# Fitting an antibody Fv to a Methanobacterium thioredoxin-like protein

The target was a thioredoxin-like fold domain-containing protein from Methanobacterium, possibly just one domain of it.

Target sequence: MKLQIYRTDDCPKCGLFWKNLKEAVKELNLDEKIERIDLEHAIKMNITSCPALIINGEIKSMGTLLSVEELKKMLKENM

Starting Fv: VH: QVQLQESGPGLVKPSETLSLTCAVSGYSISSEGTWGWIRQPPGKGLEWIGSIFFTLSTSYNPSLKSRVTISVDTSKNQFSLKLSSVTAADTAVYYCAGGNSPYLAFANWGQGTLVTVSS VL: QSVLTQPPSVSAAPGQKVTISCSGSSSNIGSNVVSWYQQLPGTAPKLLIYDDDERPSGIPDRFSGSKSGTSATLGITGLQTGDEADYYCGTKDSNLHYVFGGGTKLEIK

Predicted starting complex, target first:
């Protein structure tokens, strides 16, 4: 499973989203590293808002804050 | 190799406006990134003044907000600080800092410039 | 009065280890990643740690970061006289305002 995130410094939701994602990965005992996508690559992938979560090359969430439990469910569905 | 260099007057009279420029090389400031100003009074700690994001939105220290303007000049690849109505309390070493990465960190710093407010 | 509280100073002998604490709140450390900065005498600050526990290229692994709740910790092992510096934590709060800790002077004795 390939995990990627798009986040920016002026994004109010990005901090807590990152915290929740890290906790979800930890609670599922996943070893996957979360790769940062820069703006140039985000544009090529048609990512239009942050935070954005990409799993196996597919945008799974964009512009919303997800809970630890929502993220765990999403990660399990893509395992 | 992102490099930052402060420039501007080292002496400013009370009640006047402190004006500094940061020249950025090795990275386009119109690209994704955050650019900020931080100061340090002699013998004291770091105080964040404000930041400008690549979106051109700004964030300022609430204690300074009424006196601070941060702006960019993309044609010169520079960003600048104006701090109005200065007093002796504004005497400090002023740093510019920023970059694209890492997230929520000031990875690249200028060498700093001392600005003294004195009559 | 810094929003992020650090001890004013810590000291240790060469070869030992120290930790430097940074205490904040749910609106800053509890909601955003923490960075650490080293300021050697007479120089600009340098980024040591970002994303709570990551090191930039060129920072040796004897520097480490951790976070628990609303507190962050910088760890330094194998202390060298060249580590004598001021150390600052930093983070962004929920209003996108950046905040630094008050700084900790590390003395090597």
């Amino acid at each position: 499973m390939k995990l990627q995130i798009y986040r920016t410094d002026d994004c109010p939701k990005c901090g807590l989203f990152w915290k929740n994602l890290k906790e979800a990965v930890k609670e599922l005992n996943l070893d996957e590293k979360i790769e940062r996508i820069d703006l140039e690559h985000a544009i090529k992938m048609n990512i239009t808002s942050c935070p954005a979560l990409i799993i196996n090359g597919e945008i799974k969430s964009m512009g919303t804050l997800l809970s630890v439990e929502e993220l765990k469910k999403m990660l399990k569905e893509n395992m | 190799q992102v490099q930052l260099q402060e420039s501007g007057p080292g002496l400013v009279k009370p009640s006047e406006t402190l004006s500094l420029t940061c020249a950025v090389s090795g990275y386009s400031i119109s690209s994704e990134g955050t650019w900020g100003w931080i100061r340090q009074p002699p013998g004291k700690g770091l105080e964040w003044i404000g930041s400008i994001f690549f979106t051109l939105s700004t964030s300022y220290n609430p204690s300074l907000k009424s006196r601070v303007t941060i702006s960019v000049d993309t044609s010169k690849n520079q960003f600048s600080l104006k701090l109005s109505s200065v007093t002796a309390a504004d005497t400090a070493v002023y740093y510019c800092a920023g970059g694209n990465s890492p997230y929520l960190a000031f990875a690249n710093w200028g060498q700093g410039t001392l600005v003294t407010v004195s009559s | 009065q810094s929003v992020l509280t650090q001890p004013p100073s810590v000291s240790a002998a060469p070869g030992q280890k120290v930790t430097i604490s940074c205490s904040g709140s749910s609106s800053n450390i509890g909601s955003n990643v923490v960075s650490w900065y080293q300021q050697l005498p007479g120089t600009a600050p340098k980024l040591l740690i970002y994303d709570d526990d990551e090191r930039p290229s060129g920072i040796p692994d004897r520097f480490s970061g951790s976070k628990s709740g609303t507190s962050a910790t910088l760890g330094i092992t194998g202390l060298q006289t060249g580590d004598e510096a001021d150390y600052y934590c930093g983070t962004k709060d929920s209003n996108l305002h950046y905040v630094f800790g008050g700084g900790t002077k590390l003395e090597i004795k």

The site comprised a loop from R7 to P12, the following helix with G15, L16, W18, K19 and K22, and a neighbouring patch around R36 and L39. Numbering is sequential along each chain, and antibody residues always carry VH or VL. All structures were computed, and every verdict on binding came from a prediction about the interface, never a measurement.

## The arginines, the acidic loop and the helix edge

Step 1, VH N100D + VL D51W, was predicted to weaken binding severely. Originally, VH N100 hydrogen-bonded to target R36 and VL D51 formed a salt bridge with target R7. The variant could not be placed reliably. Trading a carboxylate for a bulky indole was a plausible cause, but the two replacements were not separated.

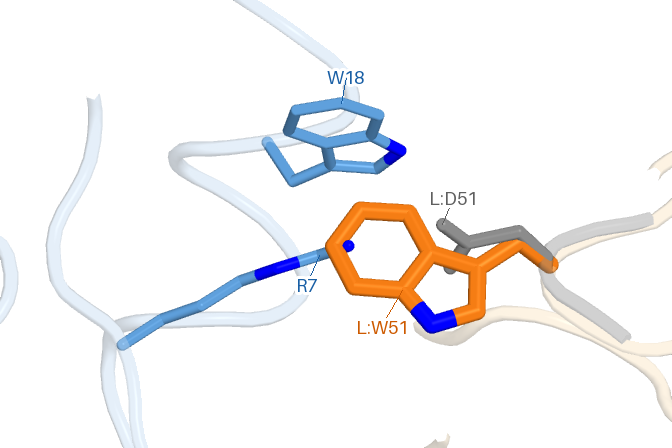
VL D51W overlaid on the earlier pose near target R7 and W18, with the old side chain gray, the new one orange and target residues blue. Throughout, dashed lines are the polar contacts of just the one model drawn; the discussion ignores those that don't recur across predictions.

In step 2, VL S31M + VL D51P also ranked far worse. VL S31 had only grazed target G15 and L16, while proline removed the charge facing R7 and may have strained CDR-L2. No dependable model emerged to apportion the blame.

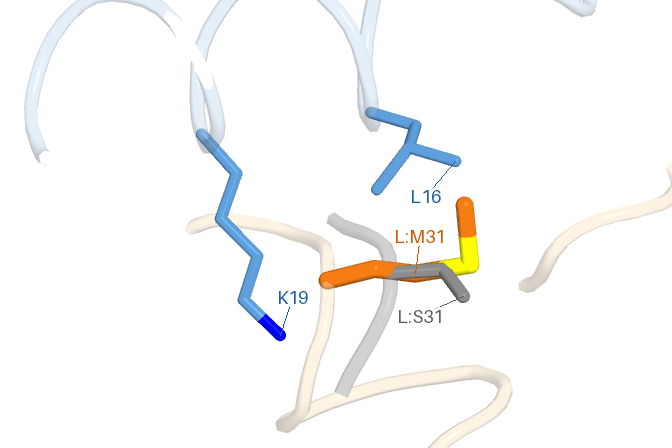
VL S31M beside target L16 and K19.

The modelled interface deteriorated with step 3, VH T34I + VH L104I. Both original residues packed against target D9 and hydrogen-bonded to it, VH L104 through its backbone. The new pose was uncertain, but isoleucine lacks threonine's hydroxyl, and its branching could have disturbed the backbone at VH 104.

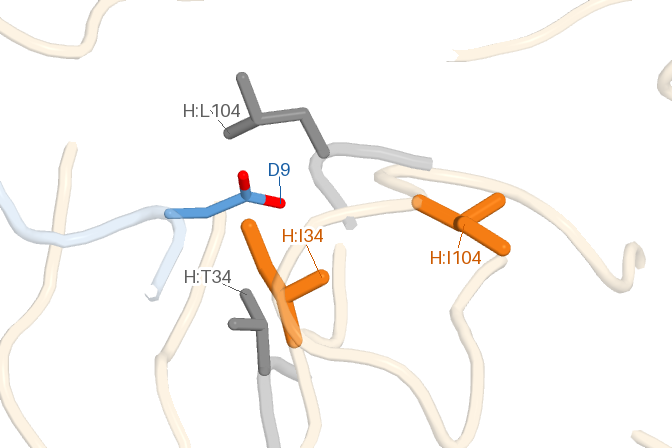
VH T34I and VH L104I around target D9.

Step 4, VL N32L, was expected to hurt. The asparagine had merely brushed target G15, and the leucine variant gave no trustworthy pose, so the contacts did not explain the result.

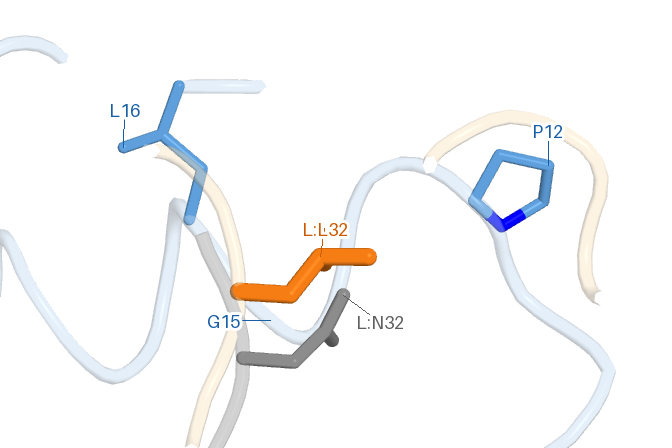
VL N32L near target P12, G15 and L16.

VH F53M + VH L104S, step 5, was predicted to be strongly deleterious. VH F53 had lain against target D9 and D10, and VH L104 against D9. A flexible methionine and a small serine probably supported that loop less well, although the variant's placement was unresolved.

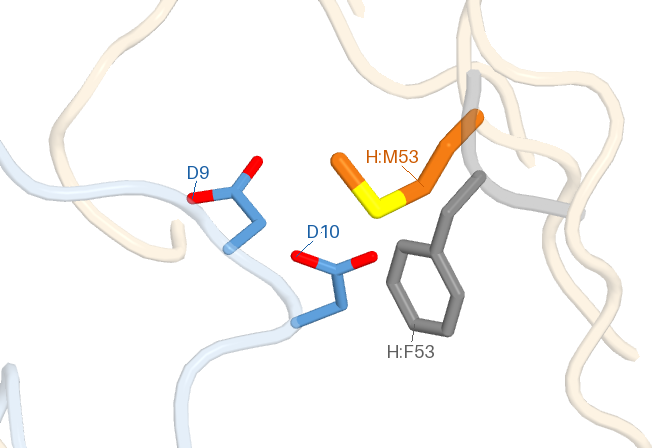
VH F53M next to target D9 and D10.

Step 6 tried VL D51G alone, and it ranked worse. Glycine could not keep the salt bridge to target R7 and may have loosened the loop. Even without a reliable pose, this suggested that the aspartate mattered in itself.

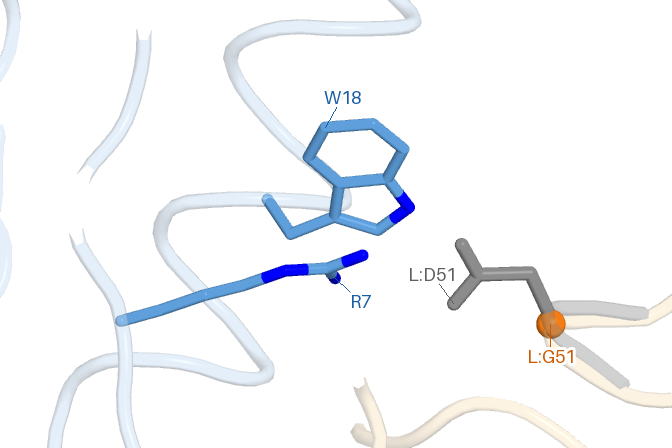
VL D51G superimposed on the earlier pose, with target R7 and W18.

With VH E32I in step 7, predicted binding weakened sharply. The glutamate had paired with target R36, packed on L39 and hydrogen-bonded to the L39 backbone. No convincing complex was found, presumably because isoleucine could supply neither polar interaction.

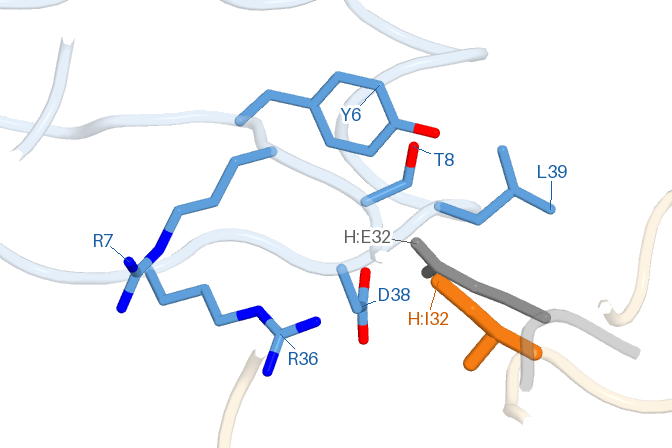
VH E32I among target R36, D38 and L39.

Step 8, VH T34H + VH F53R, was predicted to be neutral. The arginine kept the packing on target D9 and D10 and added salt bridges to both, but the histidine lost threonine's hydrogen bond and hardly reached D9. VH T55 also lost its bond to D10, while VH Y103 replaced VH N100 as the partner of R36. Gains and losses may have cancelled, and the pair was not kept.

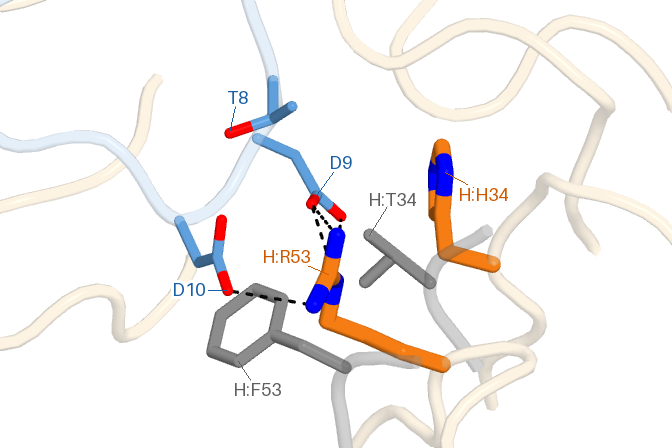
VH T34H and VH F53R beside target T8, D9 and D10.

Step 9, VH F53R + VL D51Y, ranked far worse and yielded no credible pose. Since the arginine had been tolerated in step 8, albeit with a different partner, suspicion fell on the tyrosine, which removed the charge opposite target R7.

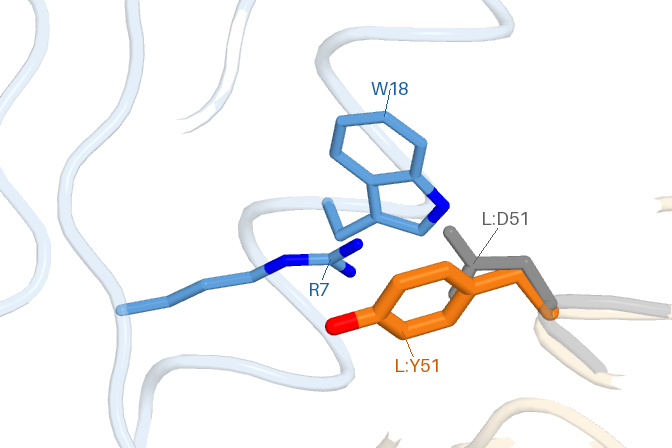
VL D51Y placed on the earlier pose near target R7 and W18.

## CDR-L1 along the helix

In step 10, VL G30W was predicted to strengthen binding. Glycine had scarcely reached target K19, whereas tryptophan packed on both L16 and K19. A broad ring suits a leucine and the aliphatic stem of a lysine, so covering that surface probably supplied the gain. This became the working design.

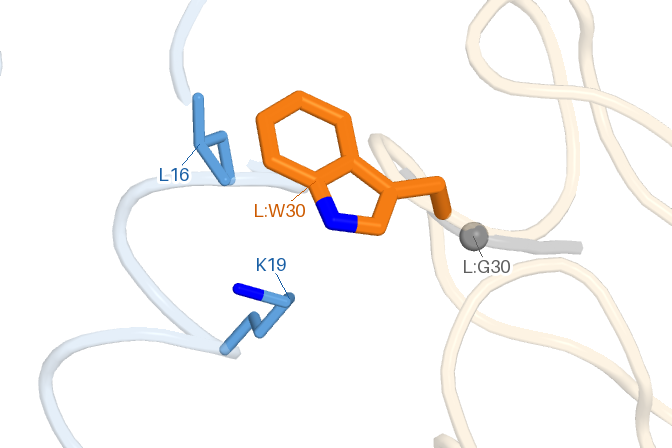
VL G30W against target L16 and K19.

Step 11 added VL N32L to that background and ranked worse. Asparagine's faint touch on target G15 gave way to no consistent contact. VL L96 gained packing on P12, but L16 lost both the VL W30 packing and a backbone hydrogen bond with VL S31, suggesting that CDR-L1 had shifted.

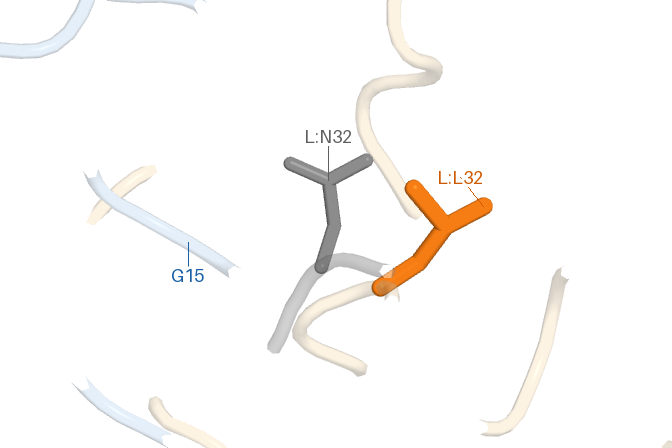
VL N32L near target G15.

## CDR-H3 between the loop and the helix

Step 12, VH Y103I + VL D51N, made the modelled interface deteriorate badly. Tyrosine had packed along target R7, T8 and D9, while isoleucine made only glancing contacts. The asparagine still lay against W18 but lost the R7 salt bridge. Either loss could have been responsible, and a new hydrogen bond from VH S57 to D10 did not compensate.

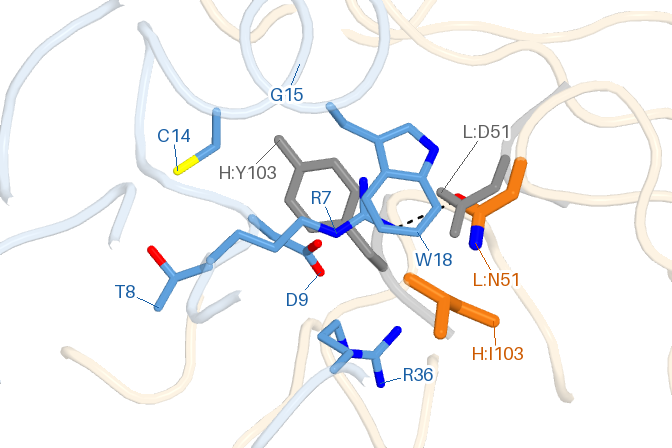
VH Y103I and VL D51N with target R7, T8, D9, W18 and R36.

VH S101D, step 13, left the ranking about the same and was not adopted. Although an acid could in principle pair with target R36, the aspartate stayed at its fringe, just as serine had.

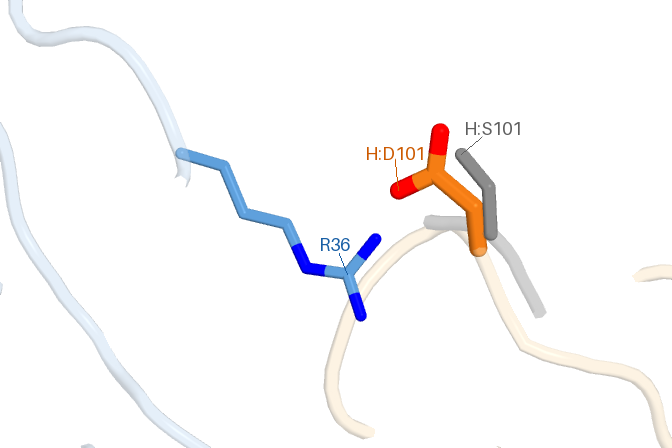
VH S101D near target R36.

Step 14, VH S101D + VH Y103F, was predicted to be beneficial, and both joined the working design. The aspartate still only skimmed target R36. Phenylalanine kept the packing on R7, T8 and D9 and extended it to C14, G15 and W18. Given step 13, the ring was the likelier contributor, perhaps settling closer to the helix without its hydroxyl.

The light chain adjusted too. VL N32 packed on G15, VL W30 lost its packing on K19, and VL D51 exchanged its R7 salt bridge for hydrogen bonds to W18 and K22. That bridge thus appeared dispensable in this arrangement.

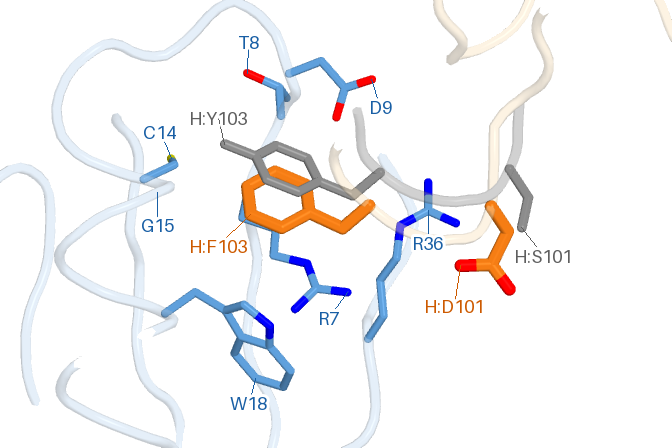
VH S101D and VH Y103F with target R7, D9, C14, G15, W18 and R36.

## The contacts around target G15 and D9

On the updated working design, VL N32L in step 15 was expected to hurt. Leucine packed on target G15 as asparagine did, but VL V33 lost W18, and VL K67 came close to the like-charged K19. As in step 11, the cost seemed to lie in disturbed neighbours.

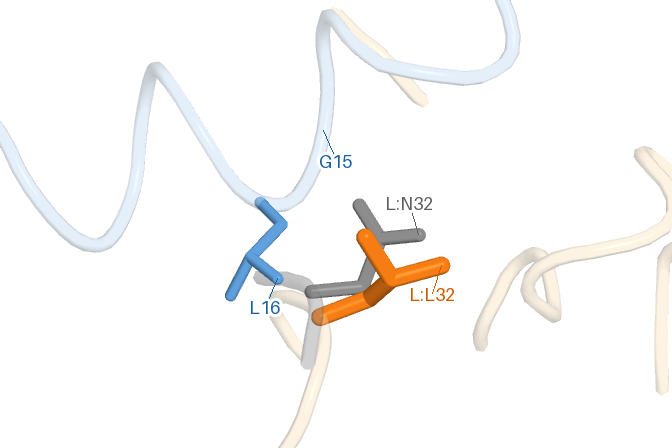
VL N32L beside target G15 and L16.

Step 16, VH T34S, ranked worse. Serine preserved both the hydrogen bond and the packing on target D9. However, the VH E32 salt bridge to R36 disappeared, as did the packing of VH F103 on C14 and VH L104 on D9, while VL D53 gained a salt bridge to K22. Threonine's methyl group may have braced the surrounding loops.

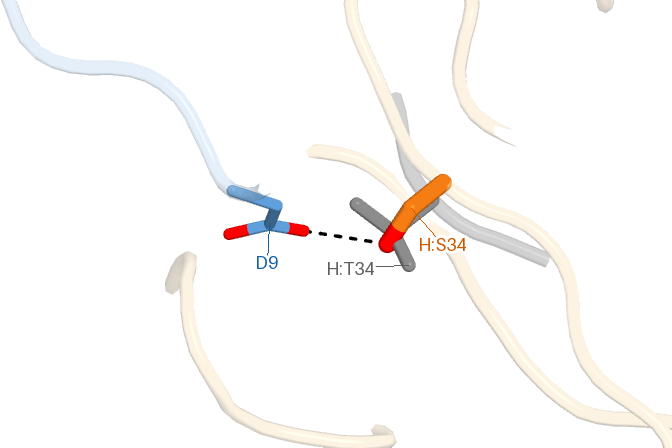
VH T34S at target D9.

The modelled interface improved with step 17, VL N32Q + VL K92Q, and both were kept. VL Q32 still packed on target G15, and VL Q92 retained the hydrogen bond to the D9 backbone. A few contacts elsewhere were lost, including VH F103 on T8 and VL V33 on W18. The contacts therefore did not explain the gain, and neither glutamine was tested alone.

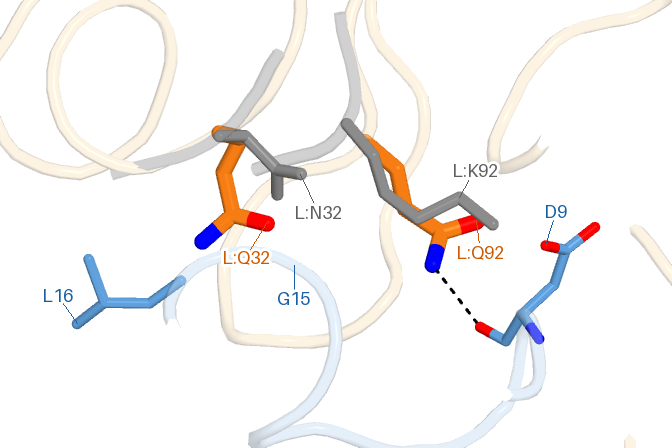
VL N32Q and VL K92Q with target D9, G15 and L16.

## What this target wants

The best design carried VH S101D + VH Y103F + VL G30W + VL N32Q + VL K92Q. It ranked far better than the start, with a confidently predicted interface.

Final Fv: VH: QVQLQESGPGLVKPSETLSLTCAVSGYSISSEGTWGWIRQPPGKGLEWIGSIFFTLSTSYNPSLKSRVTISVDTSKNQFSLKLSSVTAADTAVYYCAGGNDPFLAFANWGQGTLVTVSS VL: QSVLTQPPSVSAAPGQKVTISCSGSSSNIWSQVVSWYQQLPGTAPKLLIYDDDERPSGIPDRFSGSKSGTSATLGITGLQTGDEADYYCGTQDSNLHYVFGGGTKLEIK

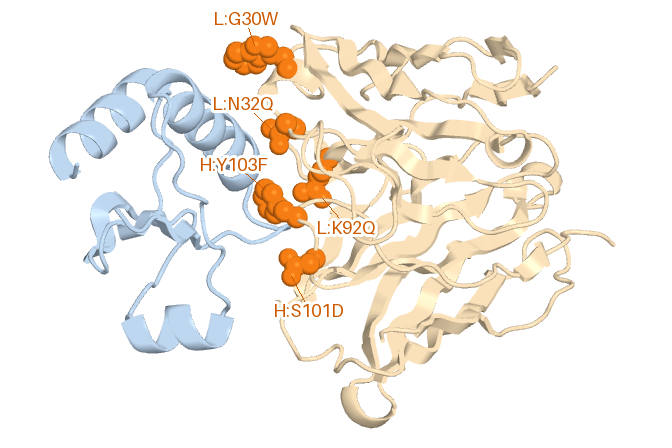
The final complex, with the target pale blue, the Fv pale orange and side chains that differ from the start as orange spheres.

The predictions favored surrounding target D9 and D10 with hydrogen bonds and close packing. VH T34, VH L104 and VL Q92 bonded to D9, VH T55 and VH S57 bonded to D10, and VH F53 covered both. Threonine was preferred over serine at VH 34, and a variant adding salt bridges to this loop brought no net gain.

At the helix, the models favored aromatic rings: phenylalanine at VH 103, reaching from target R7 to W18, and tryptophan at VL 30, although its final contact was a backbone hydrogen bond to K19. A polar amide suited VL 32, opposite G15.

Acids were favored at VH 32 and VL 51 even as their partners changed. In the final model, VH E32 held target L39 and VL D51 engaged W18 and K22, while VH D101 and VL D52 made the salt bridges to R36 and K22. The predictions argued against giving up VH E32 or VL D51, and against leucine at VL 32 in every background tried. Replacing VH L104, or putting isoleucine at VH 103, also looked risky, though those replacements were only tried in pairs.